Designing a minibinder for a copper transport operon regulator

The target is the negative transcriptional regulator of the copper transport operon from Gammaproteobacteria, possibly one domain of it.

Target sequence: MQLSEFELEVISLLWKLEESTAPELHKEIIKDKDVTYSTVKTIIDRLEKKAAIKRIKNYGRTIVYAPAVKQESLQKPMIKKFIEKVCAGNPRLLLNHLMEDEKLSDDDIAYLQSIINKRK

Starting binder: MSVLRRVYEDLKRRLRAAARELLAKNPDEAAERMSERVEERLSFMESAVRIGEEEGPEFREFVLAVLILIARRILRRIRRRLRRQ

Backbone model:
């Protein structure tokens, strides 16, 4: 699954909030960005169509959304692309340069997650 | 010069400096092998930078994360060997 930069921004906010509504997401986004509600709603609809978010309940007329994918699952296309382009399709080249007979430490994994989660 | 290239050049300088320090303090076969390891990693990192510069910003950020991870891991190994002195 591949998401645009703005789609990633919206679902990242949803991962932080765990669940939210379109008006609430718009309210948070306009703190840093000048966008209309209809623009945010379009992005939410695209995320739903891609099955990246899901409807979990209604409060009256308002739909509540939650993430339908884990953050780490969105990194699969980038690692596959890296192996194809940088490693000539051979994942052993990546492993050889990263592992050196050592497991990735919890600190290494946390660093990768922090870079991925804080990207804009 | 791209941000990716600038970070790579800084990492390259740091890794080579650490390897030279290790060789200066412990001029033995293990230090020579570590210096060779640094150069092997730099060659791989250089290839990743060249390809990343031809790609979009999302892929370049992923390449940057990989470079930093590789550099952190080998610097950690060099620092452990330096502490054994």
């Amino acid at each position: 699954m591949q998401l645009s930069e703005f789609e990633l921004e919206v679902i990242s906010l949803l991962w932080k909030l765990e669940e939210s509504t379109a008006p609430e997401l718009h309210k948070e986004i306009i703190k840093d960005k000048d966008v209309t509600y209809s623009t945010v709603k379009t992005i939410i609809d695209r995320l739903e169509k891609k099955a990246a978010i899901k409807r979990i309940k209604n409060y009256g007329r308002t739909i509540v959304y939650a993430p339908a994918v884990k953050q780490e699952s969105l990194q699969k296309p980038m690692i596959k692309k890296f192996i194809e382009k940088v490693c000539a399709g051979n994942p052993r080249l990546l492993l050889n340069h990263l592992m050196e007979d050592e497991k990735l430490s919890d600190d290494d994994i946390a660093y990768l997650q922090s870079i991925i989660n804080k990207r804009k | 010069m791209s941000v990716l290239r600038r970070v790579y050049e800084d990492l390259k300088r740091r890794l080579r400096a650490a390897a030279r320090e290790l060789l200066a303090k412990n001029p033995d076969e293990a230090a020579e092998r570590m210096s060779e390891r640094v150069e092997e990693r730099l060659s791989f990192m250089e290839s990743a930078v060249r390809i990343g510069e031809e790609e979009g910003p999302e892929f370049r950020e992923f390449v940057l994360a990989v470079l930093i991870l590789i550099a952190r891991r080998i610097l950690r190994r060099i620092r452990r060997r330096l502490r054994r002195q």

All structures and outcomes here are computed predictions rather than laboratory measurements.

Problem: How does R37E+F62Y+R73K compare with the starting binder, our baseline?

Solution: It underperforms in silico and cannot be placed reliably on the target. In the baseline, binder Arg37 and Arg73 form salt bridges with target Glu100 and Asp108, while Phe62 rests against target Met78, Ile79 and Phe82. Charge reversal facing Glu100 is one plausible cost.

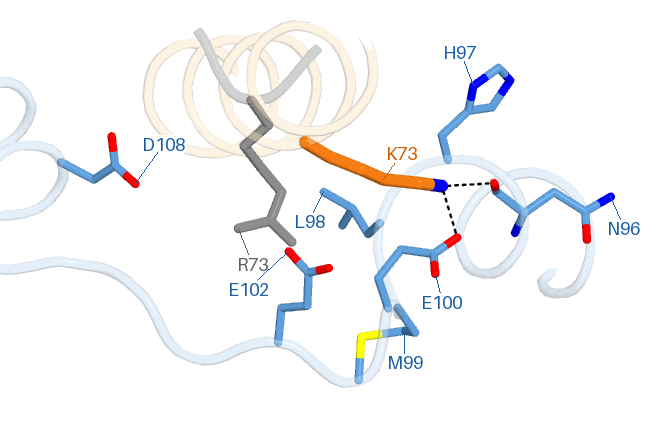
R73K near target Leu98, Glu102 and Asp108, with the old side chain gray, the new one orange and target residues blue. Throughout, dashed lines are the polar contacts of just the one model drawn; the text follows the consensus of the predictions, so the two can differ.

Problem: What comes of F62W+A65I, both in the binder's third helix?

Solution: This variant underperforms in silico, with no dependable binding pose. Both swaps add bulk, at the target's Met78, Ile79 and Phe82 patch and at its Ile115 respectively, so crowding may be responsible.

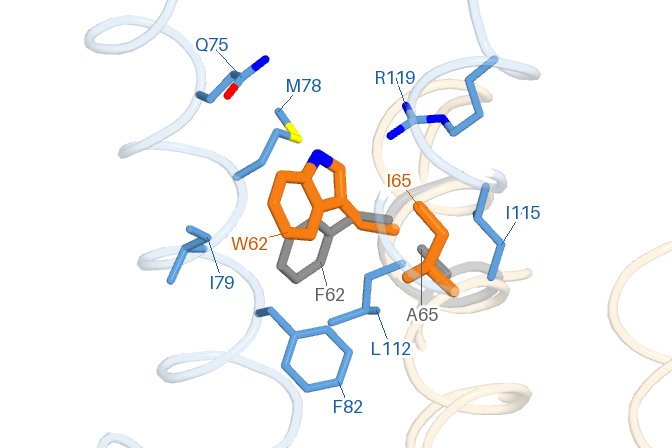
F62W+A65I with target Met78, Ile79, Phe82 and Ile115.

Problem: How does R37K+F44Y+A48V fare in the second helix?

Solution: In silico it underperforms, and its position is uncertain. Binder Phe44 normally nestles among target Phe82, Val86, Cys87, Leu94 and His97, with Ala48 beside Phe82 and Val86. This largely oily surface may have little room for a hydroxyl or a branched side chain.

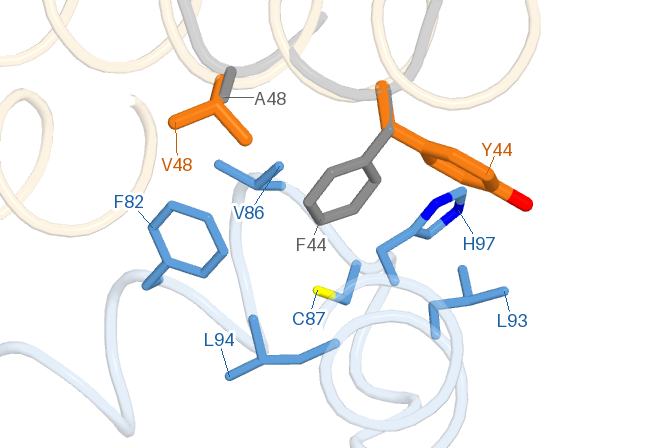
F44Y+A48V, overlaid on the baseline pose, near target Phe82, Val86 and Leu94.

Problem: What happens with F59I+V63R+A65P?

Solution: The variant underperforms in silico and finds no convincing pose. Binder Phe59 and Val63 both meet target Phe82 in the baseline. Arginine brings charge to that nonpolar spot, and proline tends to disrupt helices; either could hurt.

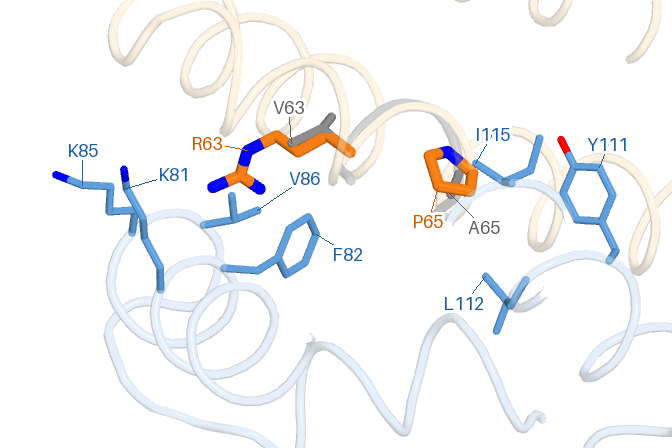
V63R+A65P, overlaid on the baseline pose, near target Phe82 and Ile115.

Problem: And I68L+I70T?

Solution: The pair underperforms in silico, leaving the docking unresolved. Binder Ile68 touches target Tyr111, and Ile70 touches Leu98. The more polar threonine may suit Leu98 poorly.

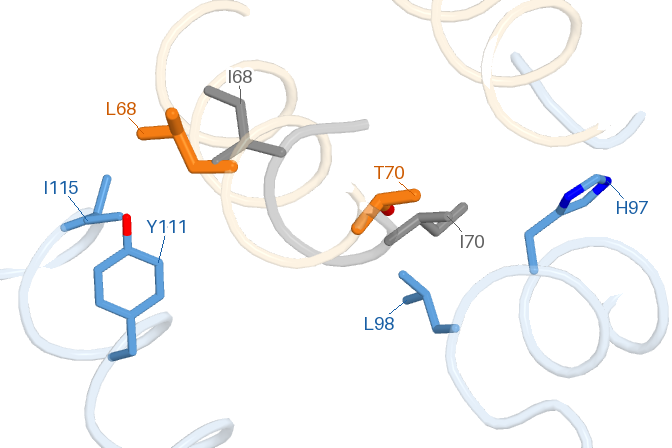
I68L+I70T with target Leu98 and Tyr111.

Problem: Where does F44Y+E61R+F62H stand?

Solution: It underperforms in silico, without a trustworthy pose. Binder Glu61 only grazes target Arg119, so there is little contact to lose there. Making both phenylalanines around target Phe82 more polar seems the likelier cost.

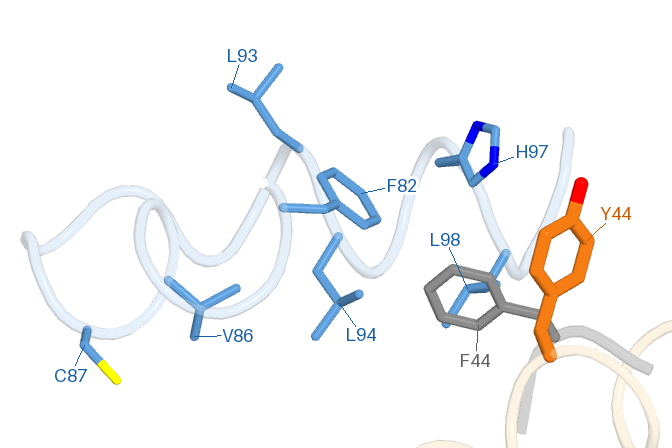
F44Y among target Phe82, Val86, Leu94 and His97.

Problem: What does A48Q+R73F do?

Solution: In silico this variant underperforms, and its placement is unclear. Glutamine puts a long polar group where binder Ala48 fits against target Phe82 and Val86. Phenylalanine cannot reproduce Arg73's hydrogen bonds to the target backbone at Leu98 and Glu102, or its bridge to Asp108. Their separate effects are unknown.

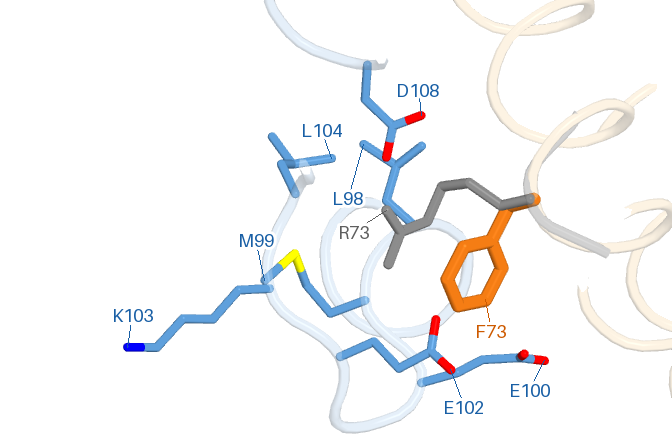
R73F, overlaid on the baseline pose, near target Leu98, Glu102 and Asp108.

Problem: How about R41K+I70V?

Solution: It roughly ties the baseline in silico and is not kept. Binder Lys41 preserves the hydrogen bond to target His97's backbone but loses the one to its side chain and the bridge to Glu100. Val70 only brushes His97 and Leu98, while binder Arg73 gains contact with Leu98, perhaps compensating.

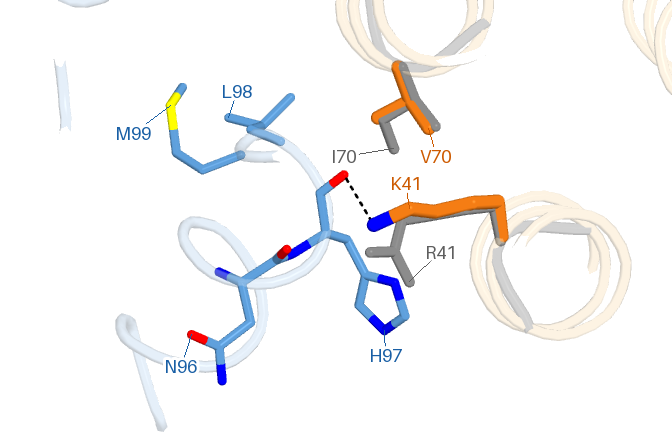
R41K+I70V near target His97 and Leu98, with the old binder overlaid on the new pose.

Problem: What follows from E58Q+E61W, near the start of the third helix?

Solution: The variant outperforms in silico and becomes the baseline. Binder Glu58 had touched target Met78 and paired with Arg119. Now Gln58 hydrogen-bonds to target Met1's backbone and touches Leu8, Trp61 meets Ser12, and Pro57 reaches Ser4. Contacts with target Tyr111, Asp108 and the Glu102 backbone are lost, suggesting that engaging the target's N-terminal end is worth the trade.

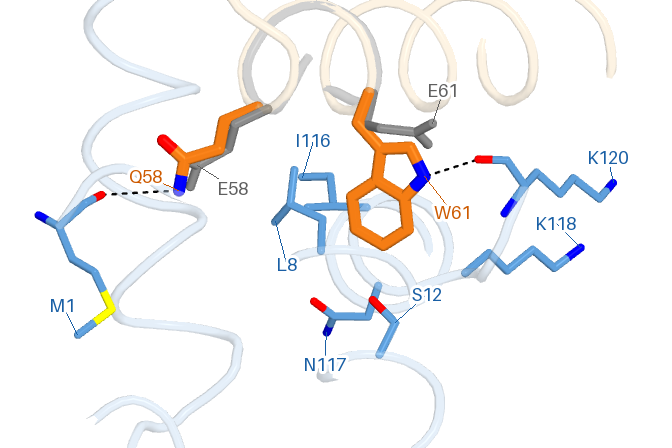
E58Q+E61W near target Met1, Leu8 and Ser12, with the old binder overlaid on the new pose.

Problem: How does V63T+R73L compare with this baseline?

Solution: It outperforms in silico, and both swaps carry forward. Binder Thr63, similar in shape to valine, stays against target Phe82. Leu73 exchanges arginine's backbone hydrogen bond and Asp108 bridge for contact with target Leu98 and Leu104. Nonpolar packing appears to serve well here, although the earlier phenylalanine variant cautions against assuming any oily residue will do.

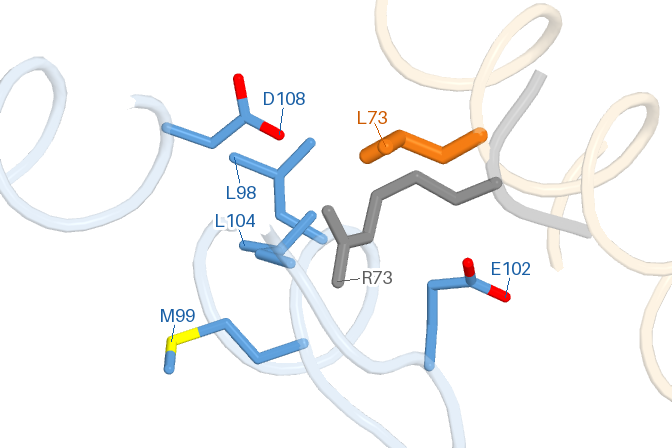
R73L with target Leu98, Leu104 and Asp108.

Problem: What is the effect of I51V+F62V+A65Q?

Solution: In silico it outperforms by a wide margin and becomes the baseline. Binder Val51 keeps target Lys85 and Val86. Val62 holds Met78 and Ile79, trading Phe82 for Gln75, and Gln65 hydrogen-bonds to Gln75 where alanine had no lasting contact. Binder Trp61 also gains target Trp15, Gln71 and Leu74. A smaller residue at 62 may let the helix settle closer, though the three swaps share the credit.

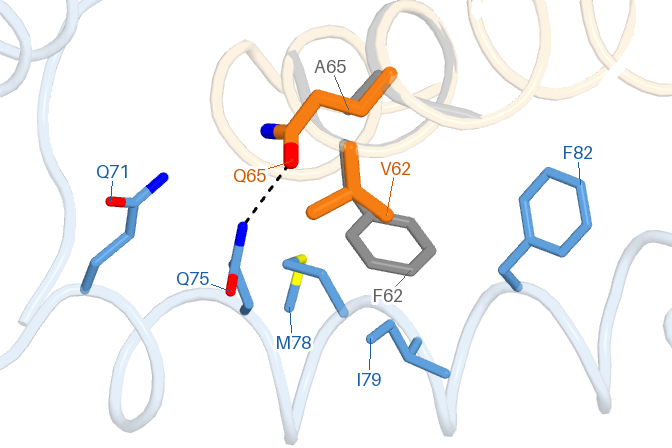
F62V+A65Q with target Gln75, Met78, Ile79 and Phe82.

Problem: How does F44Y+E55D fare?

Solution: This pair underperforms badly in silico. Binder Tyr44 retains target Val86 and His97 but loses Phe82, Cys87 and Leu94. Asp55, in the binder's loop, keeps its bridges to target Lys81 and Lys85 but stops lying against Lys85. Binder Trp61 and Val62 also lose target Leu74 and Gln75 respectively. A hydroxyl unseating the ring at 44 is the likeliest explanation.

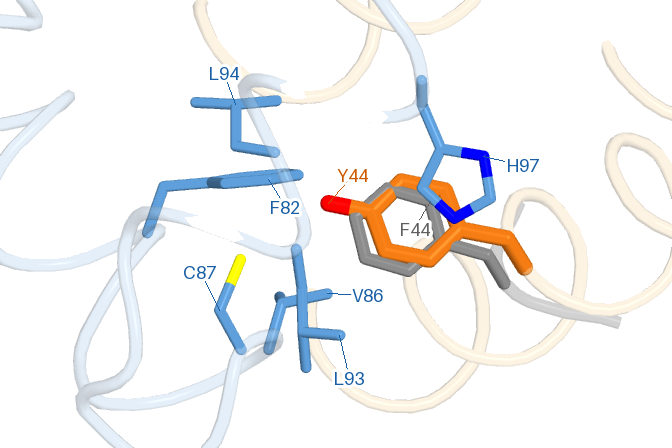
F44Y with target Phe82, Val86, Cys87 and Leu94.

Problem: What about R41H+F44H+P57A?

Solution: The variant underperforms by far in silico. Binder His41 still hydrogen-bonds to target His97 but loses the Glu100 bridge, and Ala57 keeps target Ser4 and Glu5. His44 holds none of phenylalanine's contacts steadily, suggesting that a smaller, polar ring cannot fill this pocket.

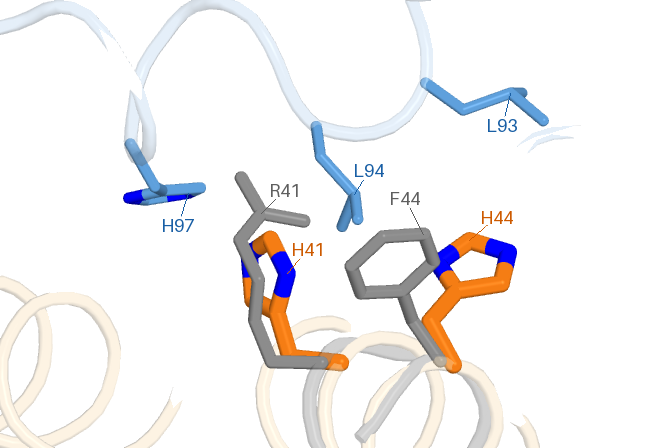
R41H+F44H near target Leu94 and His97, with the old binder overlaid on the new pose.

Problem: Where does R60Q+V62I land?

Solution: In silico it underperforms heavily. Neutral Gln60 loses the salt bridge that binder Arg60 makes with target Glu5. Ile62 keeps target Met78 and Ile79 but not Gln75, and binder Pro57 and Trp61 slip from target Ser4 and Gln71. Lost charge, extra bulk or both may shift the helix.

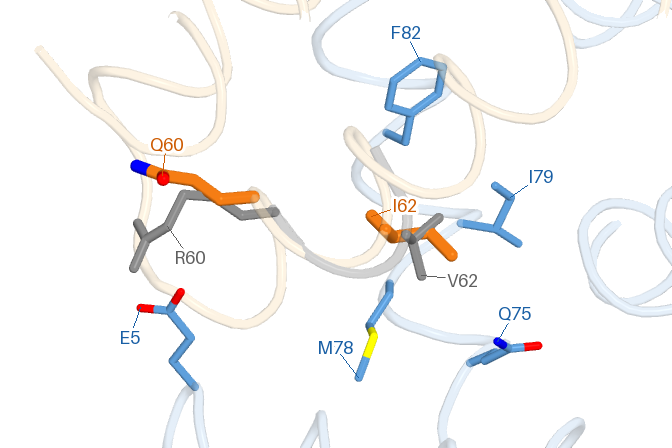
R60Q+V62I with target Glu5, Gln75, Met78 and Ile79.

Problem: What results from R41K+W61F+V66I?

Solution: It underperforms in silico. Binder Lys41 still engages target His97 and Glu100, and Ile66 keeps Phe82. Phe61, however, touches only target Leu8, whereas tryptophan also spans Trp15, Gln71, Leu74 and Gln75. The smaller ring is the probable cost.

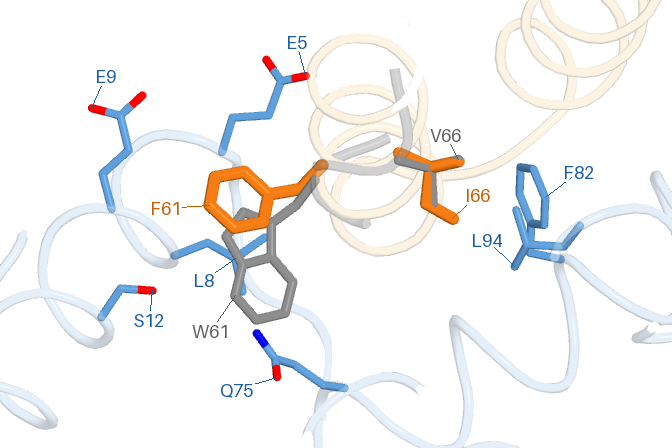
W61F+V66I with target Leu8, Gln75 and Phe82.

Problem: How does A48N+E55D+R76K do?

Solution: It underperforms severely in silico, with no reliable pose. Binder Arg76 only skims target Glu102 and Lys103, and aspartate at 55 has already proved able to keep its bridges in the model. Suspicion therefore falls on polar Asn48 facing target Phe82 and Val86.

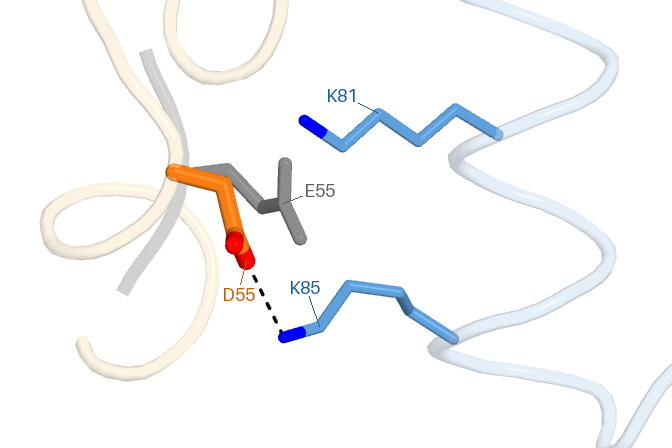
E55D with target Lys81 and Lys85.

Problem: And F59Y+R77Y+R80K?

Solution: This variant underperforms greatly in silico and cannot be docked with confidence. In the baseline, binder Phe59 lies against target Lys81 and Phe82, Arg77 pairs with Asp101, and Arg80 touches Glu102. A hydroxyl near Phe82 or the missing charge at 77 could each matter.

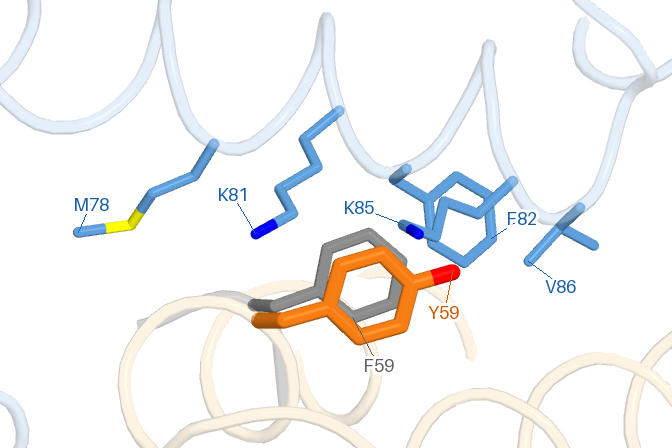
F59Y with target Met78, Lys81 and Phe82.

Problem: What does R60K+L69W bring?

Solution: In silico the pair underperforms. Binder Lys60 stays positive yet loses target Glu5, hinting that arginine's reach and geometry matter. Trp69 touches target Leu98 as leucine does, gaining no partners for its bulk.

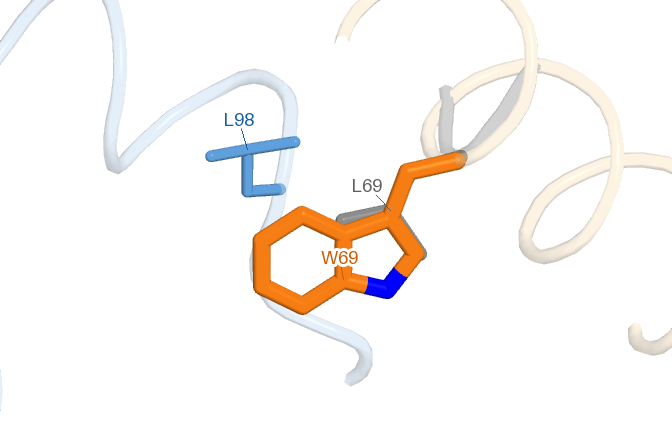
L69W beside target Leu98.

The best design combines I51V+E58Q+E61W+F62V+V63T+A65Q+R73L. It far outperforms the starting binder in silico, and its interface is predicted with confidence.

Final binder: MSVLRRVYEDLKRRLRAAARELLAKNPDEAAERMSERVEERLSFMESAVRVGEEEGPQFRWVTLQVLILIARLILRRIRRRLRRQ

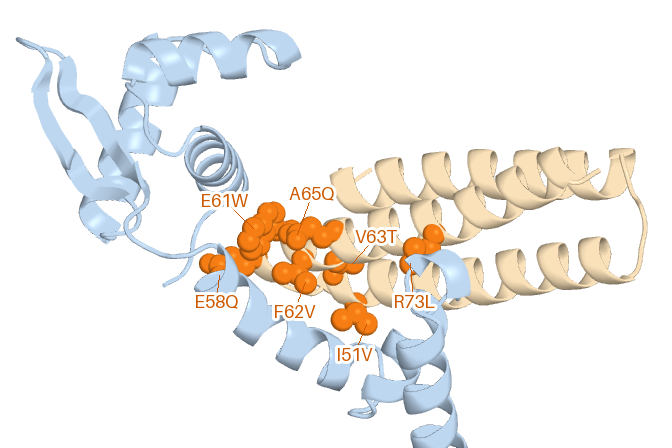
The whole final complex, with the target pale blue, the binder pale orange and side chains that differ from the start as orange spheres.

What does this target want from a binder? Since swaps always come in groups, each preference is an inference. The predictions favor a mostly nonpolar core around target Phe82 and Val86: binder Phe44 and Phe59, a small Ala48, and compact Val51, Thr63 and Val66. Next to it, they favor a broad Trp61 spanning target Leu8, Trp15 and Gln71 to Gln75, a small Val62, Gln58 toward the N-terminus and Gln65 hydrogen-bonding to Gln75. Binder Leu69 and Leu73 cover target Leu98.

Around the rim, the predictions favor complementary charges: binder Arg41 with target Glu100, Glu55 with Lys81 and Lys85, Arg60 with Glu5, and Arg77 with Asp101. They argue against polar rings at binder 44, larger residues at 48 or 62, a smaller ring at 61, and replacing Arg60, even with lysine.